User: The target is the S23 ribosomal protein from the Parcubacteria group.
Target sequence: MAYFHQDLTQAKWNALPKDKQILNVASELLRARNSLAHGYDDNFHNSMDRALELIDLSLNDRQQWLGGSLKELLRFREYLAGFYQARKPADDFSKLIENFLLFHPQSSLVRL
Starting antibody Fv, numbered sequentially along each chain: VH: EVQLVESGGGLVQPGGSLRLSCAASGFTSSFAVMHWVRQAPGKGLEWVASIFTLWGLTSYADSVKGRFTISADTSKNTAYLQMNSLRAEDTAVYYCARQDILEEDYAVFYWGQGTLVTVSS VL: DIQMTQSPSSLSASVGDRVTITCRASQSIGDDLAWYQQKPGKAPKLLIYSAYYLQSGVPSRFSGSRSGTDFTLTISSLQPEDFATYYCQQFDLASNLSLTFGQGTKVEIK

This is the structural model for those sequences.
């Protein structure tokens, strides 16, 4: 049972296709960015907590997150947690969201 | 400087078809959700369909599922609404709207002027 | 599916009146709500985004607020150009790309 997303179980999350999982995470990240744009407050950290929870559910969905995509999601999770903790990260938060949206297979023009 | 222009509306018989176009110009983001929203005479705004253009992901209102198809041609910066099996209740002004989800204020939508579709015998 | 219940469906008011319009979301949507003004024959015009923030060029007599799932648009002193229909609108990327509009509130001259 997910702490920040009440009634969300691992089984319910795994039933979502990968694209829906990506969109749910992106939605929380967009809310976090909006909070940055209008002030750093509890709303930013709440949205980040929610995003990290969903990412952790995806990391446990080993049928949909395999090999390279699993490794990239783990790296993204680490970077996002660092952004949460570092106070003043150097990177543009919008770029983080863009990179995450490019995990979808139809975004095959990933920046390589 | 940004602009959305709908076209393709007109008068059509019940059971007929029309294709609406929404040409976008002045936008620089490839992370757009395009929407069709309609408004019947004297009625409120009703969502019809949406497409996330990067993924080609589509969604439809229940009232139009199986009859309408949204699509996009990113090389032309244009979204389309193919409307088949038209009914009198589809009579409305059809607006396109664009949301650039990576903008800082992602909840901001840009709207076209609307195109009238009349389904009548 | 998220439903937006907007009230009232219409109201009559005089120039200078304080007007309030409410929308209730059927579930939590955070601040993901916008307010629009629409005049006959025109596309909707954005007034308030993310529940609170004025769009550029919108007069400061318009304001937005939220309490839980209840959202309010306030016009502090109604002007002649404010007689129009108002809609709330919700969009969440995770909500299967769907838009949800309130039913609209027509503000008429008394």
């Amino acid at each position: 049972m997910a702490y920040f997303h009440q009634d969300l179980t691992q089984a319910k999350w795994n039933a979502l296709p990968k694209d829906k999982q990506i969109l749910n995470v992106a939605s929380e990240l967009l809310r976090a960015r909006n909070s940055l744009a209008h002030g750093y407050d509890d709303n930013f950290h709440n949205s980040m907590d929610r995003a990290l929870e969903l990412i952790d559910l995806s990391l446990n969905d080993r049928q949909q997150w395999l090999g390279g995509s699993l490794k990239e999601l783990l790296r993204f999770r680490e970077y996002l947690a660092g952004f949460y903790q570092a106070r003043k990260p150097a990177d543009d938060f919008s770029k983080l969201i863009e990179n995450f949206l490019l995990f979808h297979p139809q975004s095959s023009l990933v920046r390589l | 400087e940004v602009q959305l222009v709908e076209s393709g509306g007109g008068l059509v018989q019940p059971g007929g078809s029309l294709r609406l176009s929404c040409a976008a110009s002045g936008f620089t983001s490839s992370f757009a959700v395009m929407h069709w929203v309609r408004q019947a005479p004297g009625k409120g705004l009703e969502w019809v369909a949406s497409i996330f253009t990067l993924w080609g992901l589509t969604s439809y209102a229940d009232s139009v599922k199986g009859r309408f198809t949204i699509s996009a041609d990113t090389s032309k910066n244009t979204a389309y609404l193919q409307m088949n099996s038209l009914r009198a209740e589809d009579t409305a002004v059809y607006y396109c709207a664009r949301q650039d989800i990576l903008e800082e204020d992602y909840a901001v939508f840009y709207w076209g002027q609307g195109t009238l579709v009349t389904v009548s015998s | 599916d998220i439903q937006m219940t907007q009230s009232p469906s219409s109201l009559s008011a005089s120039v200078g009146d304080r007007v309030t319009i409410t929308c209730r979301a059927s579930q939590s949507i955070g601040d993901d709500l916008a307010w629009y003004q629409q005049k006959p024959g025109k596309a909707p015009k954005l007034l308030i985004y993310s529940a609170y923030y004025l769009q550029s060029g919108v007069p400061s007599r318009f304001s937005g607020s939220r309490s839980g799932t209840d959202f309010t648009l306030t016009i502090s002193s109604l002007q002649p150009e404010d007689f129009a229909t108002y809609y709330c609108q919700q969009f969440d990327l995770a909500s299967n790309l769907s838009l949800t509009f309130g039913q609209g509130t027509k503000v008429e001259i008394k």

Expert: All structures and effects of edits here are inferred from computed predictions, not measured.

User: What does HC Trp55 to Arg do?

Expert: It is predicted to impair binding. Trp55, in CDR-H2, lies against target Asp19, Ile22, Leu23, Leu101 and His104. Arg adds a salt bridge to Asp19 and still hydrogen-bonds to the target backbone, but gives up Leu23, His104 and a hydrogen bond to Ser107. A broad ring probably suits this partly hydrophobic patch better.

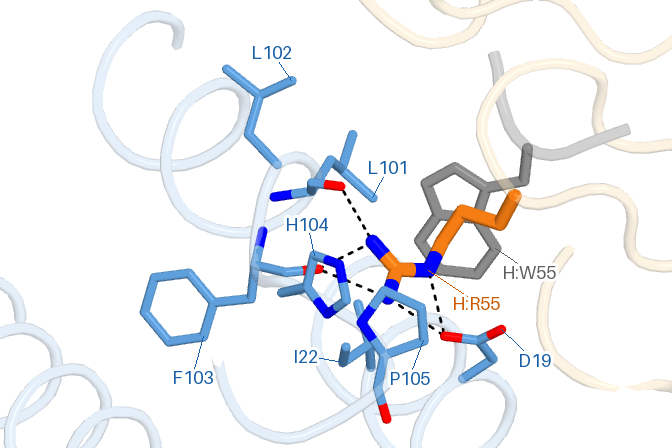
HC Trp55 to Arg near target Asp19, Ile22 and Leu101, with the old side chain gray, the new orange and target residues blue. Only one of the repeated predictions is pictured each time, with dashes for its possible hydrogen bonds; the description keeps to bonds found in a majority of the models.

User: What about HC Leu54 to Trp and Glu103 to Asp, with LC Tyr53 to Phe and Leu93 to Tyr?

Expert: Together they are predicted to impair binding severely. Originally, HC Leu54 grazes the target, HC Glu103 hydrogen-bonds through its backbone to target Arg33, and LC Tyr53 and Leu93 meet target His38 and Leu23. The mutant has no reliable placement, so no single edit can be blamed.

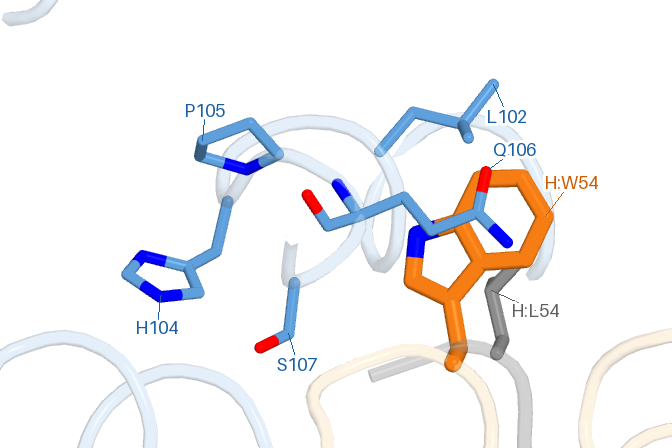
HC Leu54 to Trp near target Leu102, Gln106 and Ser107.

User: And HC Trp55 to Ser, Leu102 to Phe and Tyr106 to Pro, with LC Tyr53 to Asp?

Expert: This mutant is predicted to impair binding greatly, and its position is uncertain. It removes the rings facing target Leu23, Leu30 and His38, and enlarges HC Leu102 beside target Ile97. Lost nonpolar contact is a plausible cause.

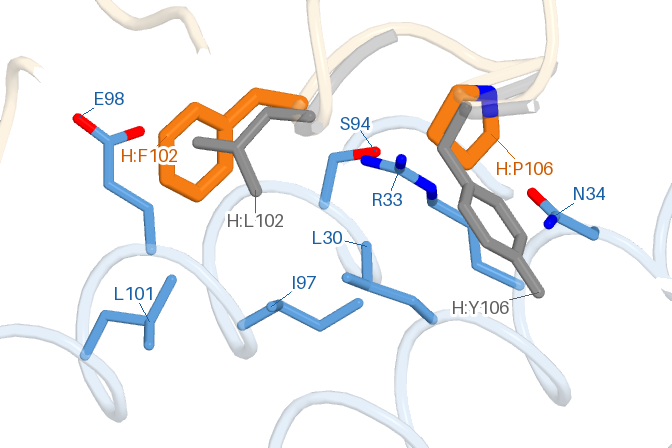
HC Leu102 to Phe and Tyr106 to Pro near target Leu30, Arg33 and Ile97.

User: HC Trp55 to Gln and Asp105 to Ser, with LC Ser50 to Tyr and Asn96 to Trp?

Expert: The set is predicted to impair binding sharply. The HC Trp55 ring goes, and bulky aromatics replace LC Ser50 and Asn96, which hydrogen-bond to target Asn34 and Lys20. No dependable complex emerges to show which matters.

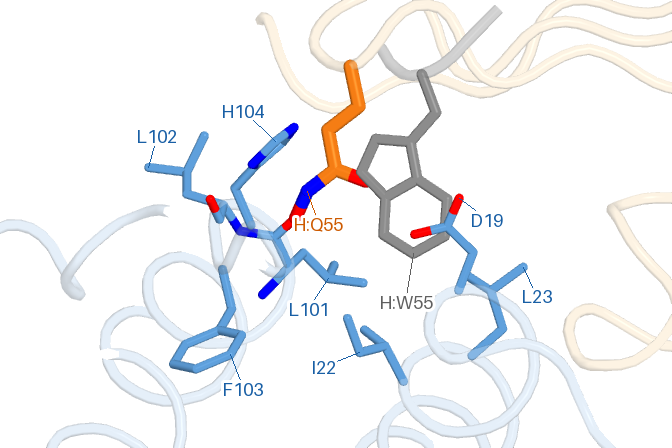
HC Trp55 to Gln near target Asp19, Ile22 and Leu23.

User: HC Thr53 to Leu?

Expert: This is predicted to improve binding and is carried forward. Neither residue makes steady target contact, but neighbouring HC Leu54 now reaches target Leu101 and HC Glu104 meets target Ala37, while HC Trp55 loses its bond to target Ser107. The benefit may come indirectly, through the shape of CDR-H2.

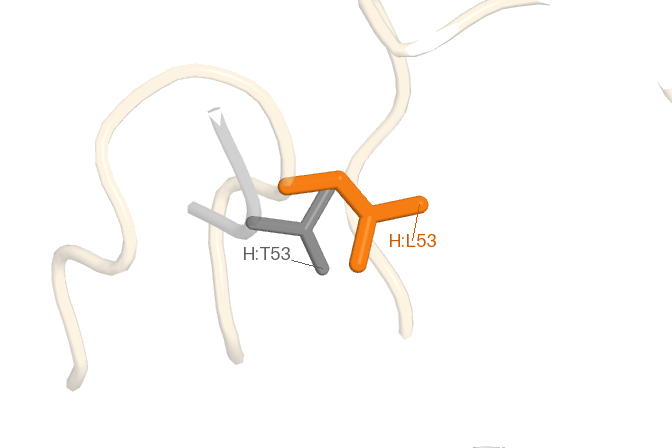
HC Thr53 to Leu, with no target residue close enough to draw.

User: HC Ile101 to Met?

Expert: Met is predicted to impair binding relative to the best design so far. This CDR-H3 Ile brushes target Leu30 and Leu101, whereas Met brushes only Leu30, and the HC Glu104 contact with target Ala37 disappears. Branched Ile may brace the loop better.

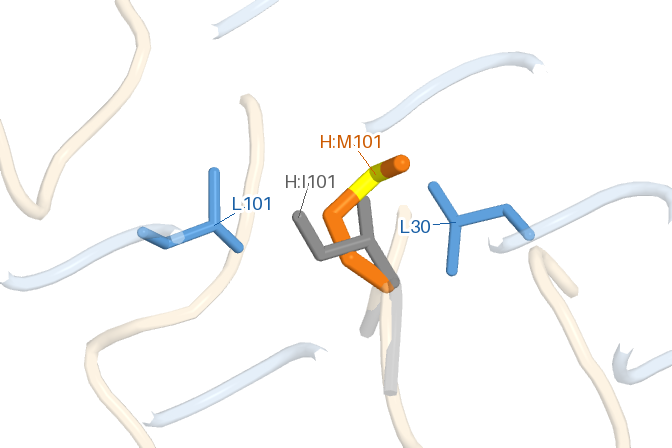
HC Ile101 to Met near target Leu30 and Leu101.

User: LC Gly30 to Tyr?

Expert: The edit is predicted to improve binding, so it stays. Gly makes no lasting contact from CDR-L1, while Tyr reaches target Arg31 and Arg50. Aromatic rings sit well against arginines, which likely explains the gain.

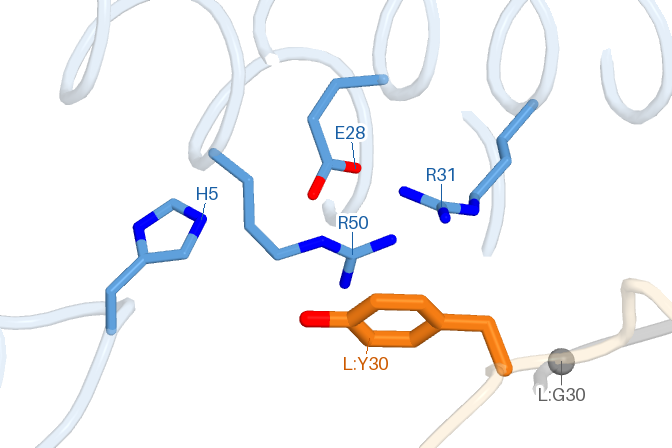
LC Gly30 to Tyr near target Arg31 and Arg50.

User: HC Trp55 to Phe and Tyr106 to Arg, with LC Tyr30 to Arg and Asp92 to Arg?

Expert: These are predicted to impair binding heavily. HC Phe55 cannot donate Trp's hydrogen bond to the target Leu101 backbone, and HC Arg106 leaves target Leu30. LC Arg92 forfeits bonds to target Ser27 and Arg31. LC Arg30 pairs with target Glu28 but sits close to Arg31 and Arg50, so repulsion may contribute.

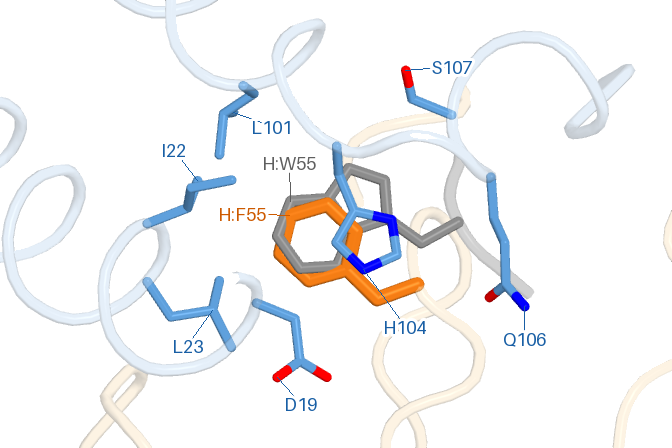
HC Trp55 to Phe near target Ile22, Leu23 and Leu101.

User: HC Phe31 to Arg?

Expert: Predicted binding is essentially unchanged, and Phe stays. This CDR-H1 ring rests on target Glu98 and Leu101. Arg forms a salt bridge with Glu98 but leaves Leu101, apparently an even trade.

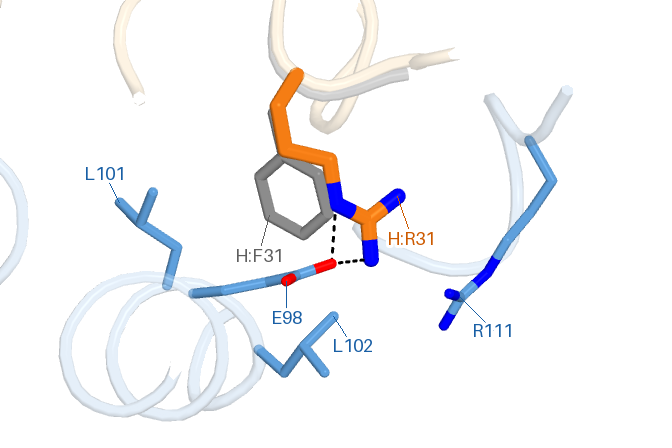
HC Phe31 to Arg near target Glu98 and Leu101.

User: LC Leu93 to Lys?

Expert: Lys is predicted to impair binding. The CDR-L3 Leu contacts target Leu23, while Lys lies by Ser27 and the like-charged Arg31, and LC Asp92 loses its bonds to both. Swapping a hydrophobic contact for repulsion probably hurts.

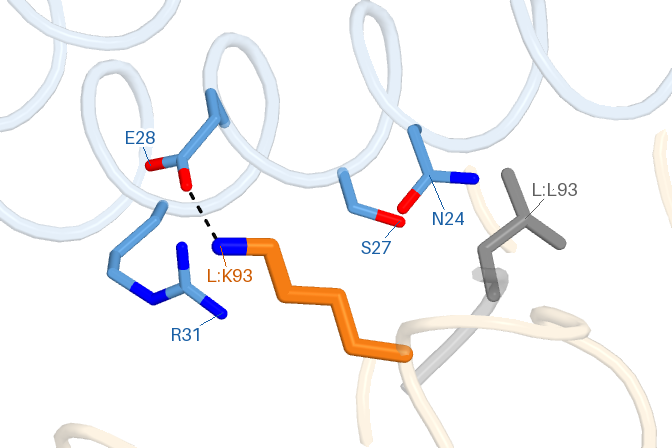
LC Leu93 to Lys near target Ser27 and Arg31, with the old binder laid onto the new pose.

User: LC Ala94 to Gly?

Expert: It makes little difference to predicted binding and is not kept. Ala's contacts with target Leu23 and Asn24 go, but the backbone hydrogen bond to target Ser27 survives. HC Phe52 now meets target Leu23, perhaps compensating.

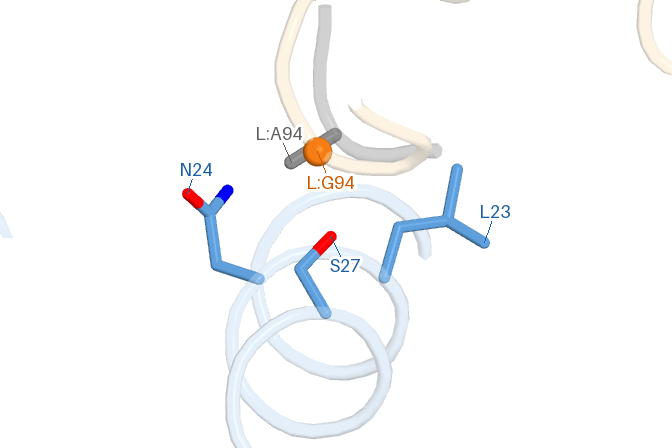
LC Ala94 to Gly near target Leu23, Asn24 and Ser27.

User: LC Ser95 to Asn?

Expert: Binding is predicted to stay about the same, so Ser remains. Neither polar residue engages the target consistently in this comparison.

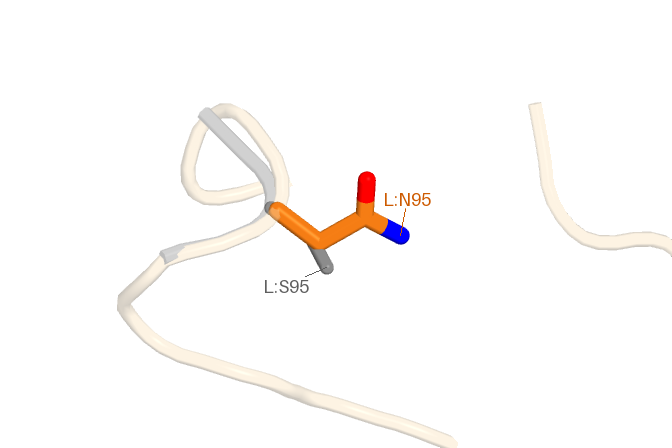
LC Ser95 to Asn, with no target residue close enough to draw.

User: HC Tyr106 to Trp, Val108 to Ile and Phe109 to Pro, with LC Tyr30 to Gly?

Expert: The combination is predicted to impair binding greatly. HC Trp106 keeps target Leu30 and adds Ser27, HC Asp105 gains a salt bridge to target Arg33, and HC positions 108 and 109 stay off the target. LC Gly30 abandons target Arg31 and Arg50, undoing an earlier gain, which likely explains part of the drop.

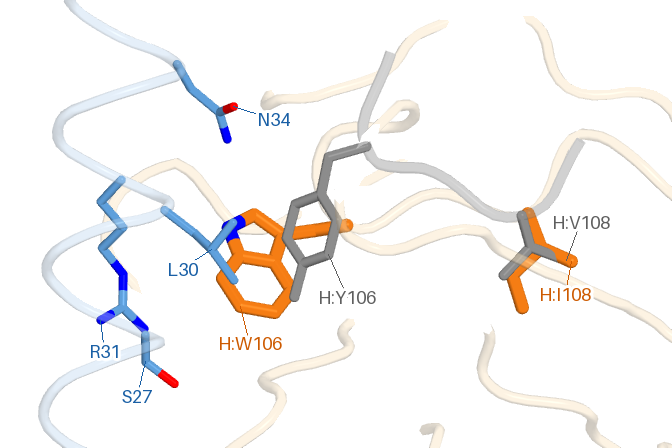
HC Tyr106 to Trp and Val108 to Ile near target Ser27 and Leu30, with the old binder laid onto the new pose.

User: HC Glu104 to Ala, Tyr106 to Phe and Phe109 to Pro, with LC Ala94 to Gly?

Expert: This mutant is predicted to improve binding, and all four edits are carried forward. HC Phe106 extends from target Leu30 to Ser27 and Arg31, while HC Ala104 and Pro109 make no steady contact. The LC Gly94 backbone bonds to target Asn24 instead of Ser27. Hydrogen bonds form from HC Asp105 to target His38 and from LC Tyr30 to target Arg50, although LC Asp92 loses its bonds. No edit can take sole credit, and Gly94 was neutral alone.

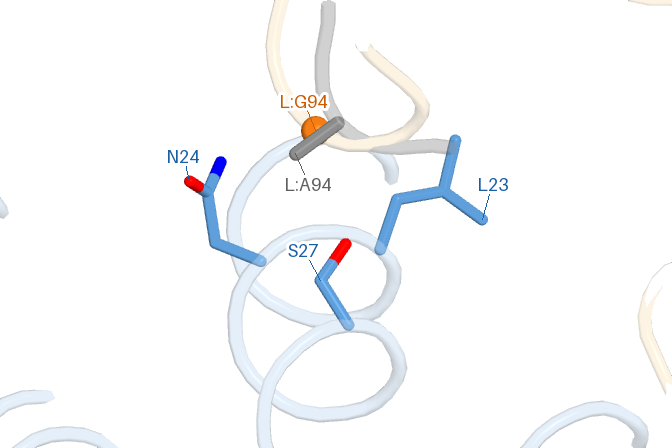
LC Ala94 to Gly near target Leu23, Asn24 and Ser27.

User: LC Leu93 to Phe?

Expert: Predicted binding holds level with the best design so far, and Leu stays. Phe keeps target Leu23 and adds Leu30, suggesting that this spot accepts a larger hydrophobic residue without rewarding it.

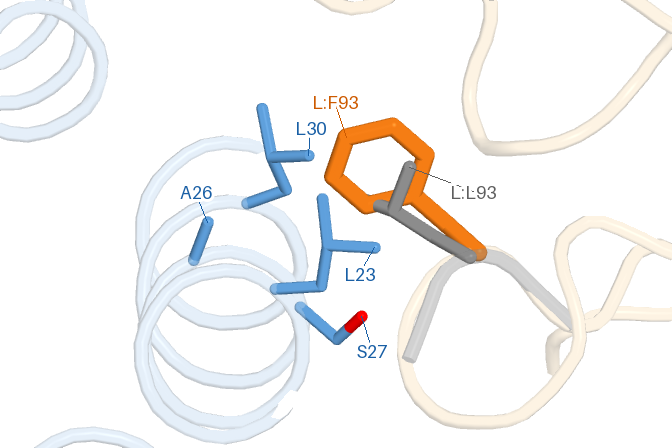
LC Leu93 to Phe near target Leu23 and Leu30.

User: HC Leu102 to His?

Expert: No clear change in binding is predicted, so Leu remains. His trades target Ile97 for Ser94 and hydrogen-bonds to Glu98. LC Asp92 regains its bonds, while the LC Ser95 backbone releases target Lys20. These shifts seem to cancel.

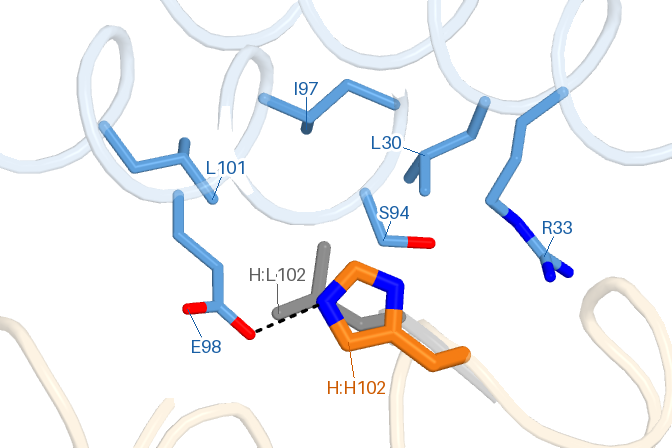
HC Leu102 to His near target Ser94, Ile97 and Glu98.

User: LC Leu97 to Phe?

Expert: This leaves predicted binding much as it is and is not adopted. Leu only skims target Leu23 and Phe has no steady contact. New CDR-H3 hydrogen bonds to target Arg33 and Asn34 bring no evident gain.

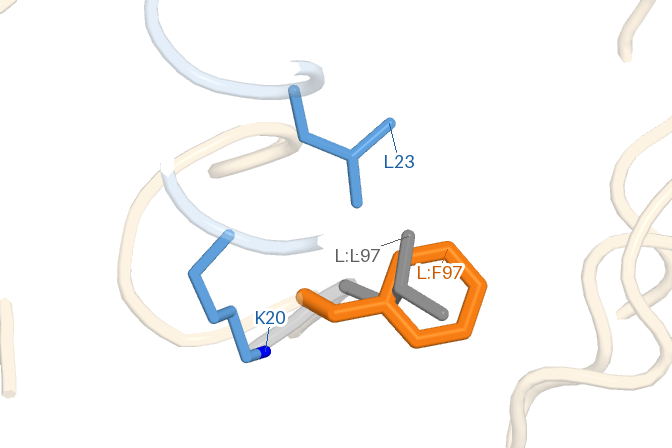
LC Leu97 to Phe near target Lys20 and Leu23.

User: Which design is best overall?

Expert: The one with HC Leu53, Ala104, Phe106 and Pro109 and LC Tyr30 and Gly94. It is predicted to improve binding greatly over the start, with a confidently modelled interface.
Its sequence: VH: EVQLVESGGGLVQPGGSLRLSCAASGFTSSFAVMHWVRQAPGKGLEWVASIFLLWGLTSYADSVKGRFTISADTSKNTAYLQMNSLRAEDTAVYYCARQDILEADFAVPYWGQGTLVTVSS VL: DIQMTQSPSSLSASVGDRVTITCRASQSIYDDLAWYQQKPGKAPKLLIYSAYYLQSGVPSRFSGSRSGTDFTLTISSLQPEDFATYYCQQFDLGSNLSLTFGQGTKVEIK

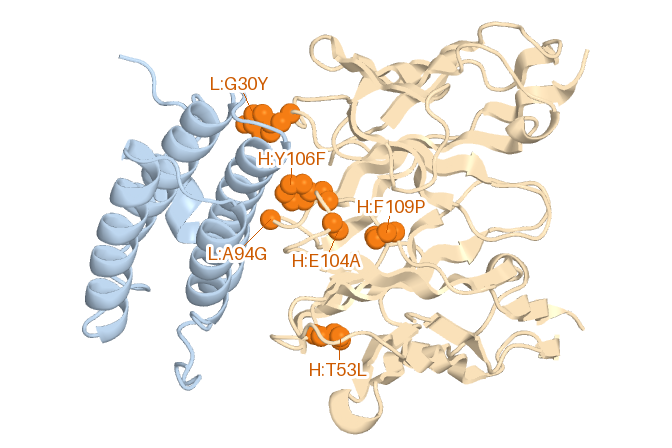
The final complex, with the target pale blue, the binder pale orange and side chains that differ from the start as orange spheres.

User: What does this target want from a binder?

Expert: The predictions favor hydrophobic cover for its helices. HC Trp55 spans target Asp19, Ile22 and Leu23 and bonds to the Leu101 backbone, supported by HC Phe52 and Leu54 and a hydrophobic residue at LC 93. HC Phe106 covers target Leu30. Target Arg31 and Arg50 suit neutral, aromatic LC Tyr30, with acidic LC Asp32 pairing with Arg31. HC Asp105 and LC Tyr49 and Tyr53 surround target His38.

Behind the contacts, the predictions prefer Leu to Thr at HC 53 and Ile to Met at HC 101. Near target Glu98, HC 31 tolerates Arg and HC 102 tolerates His. The changes to avoid are replacing HC Trp55, removing LC Tyr30 and putting positive charge near target Arg31.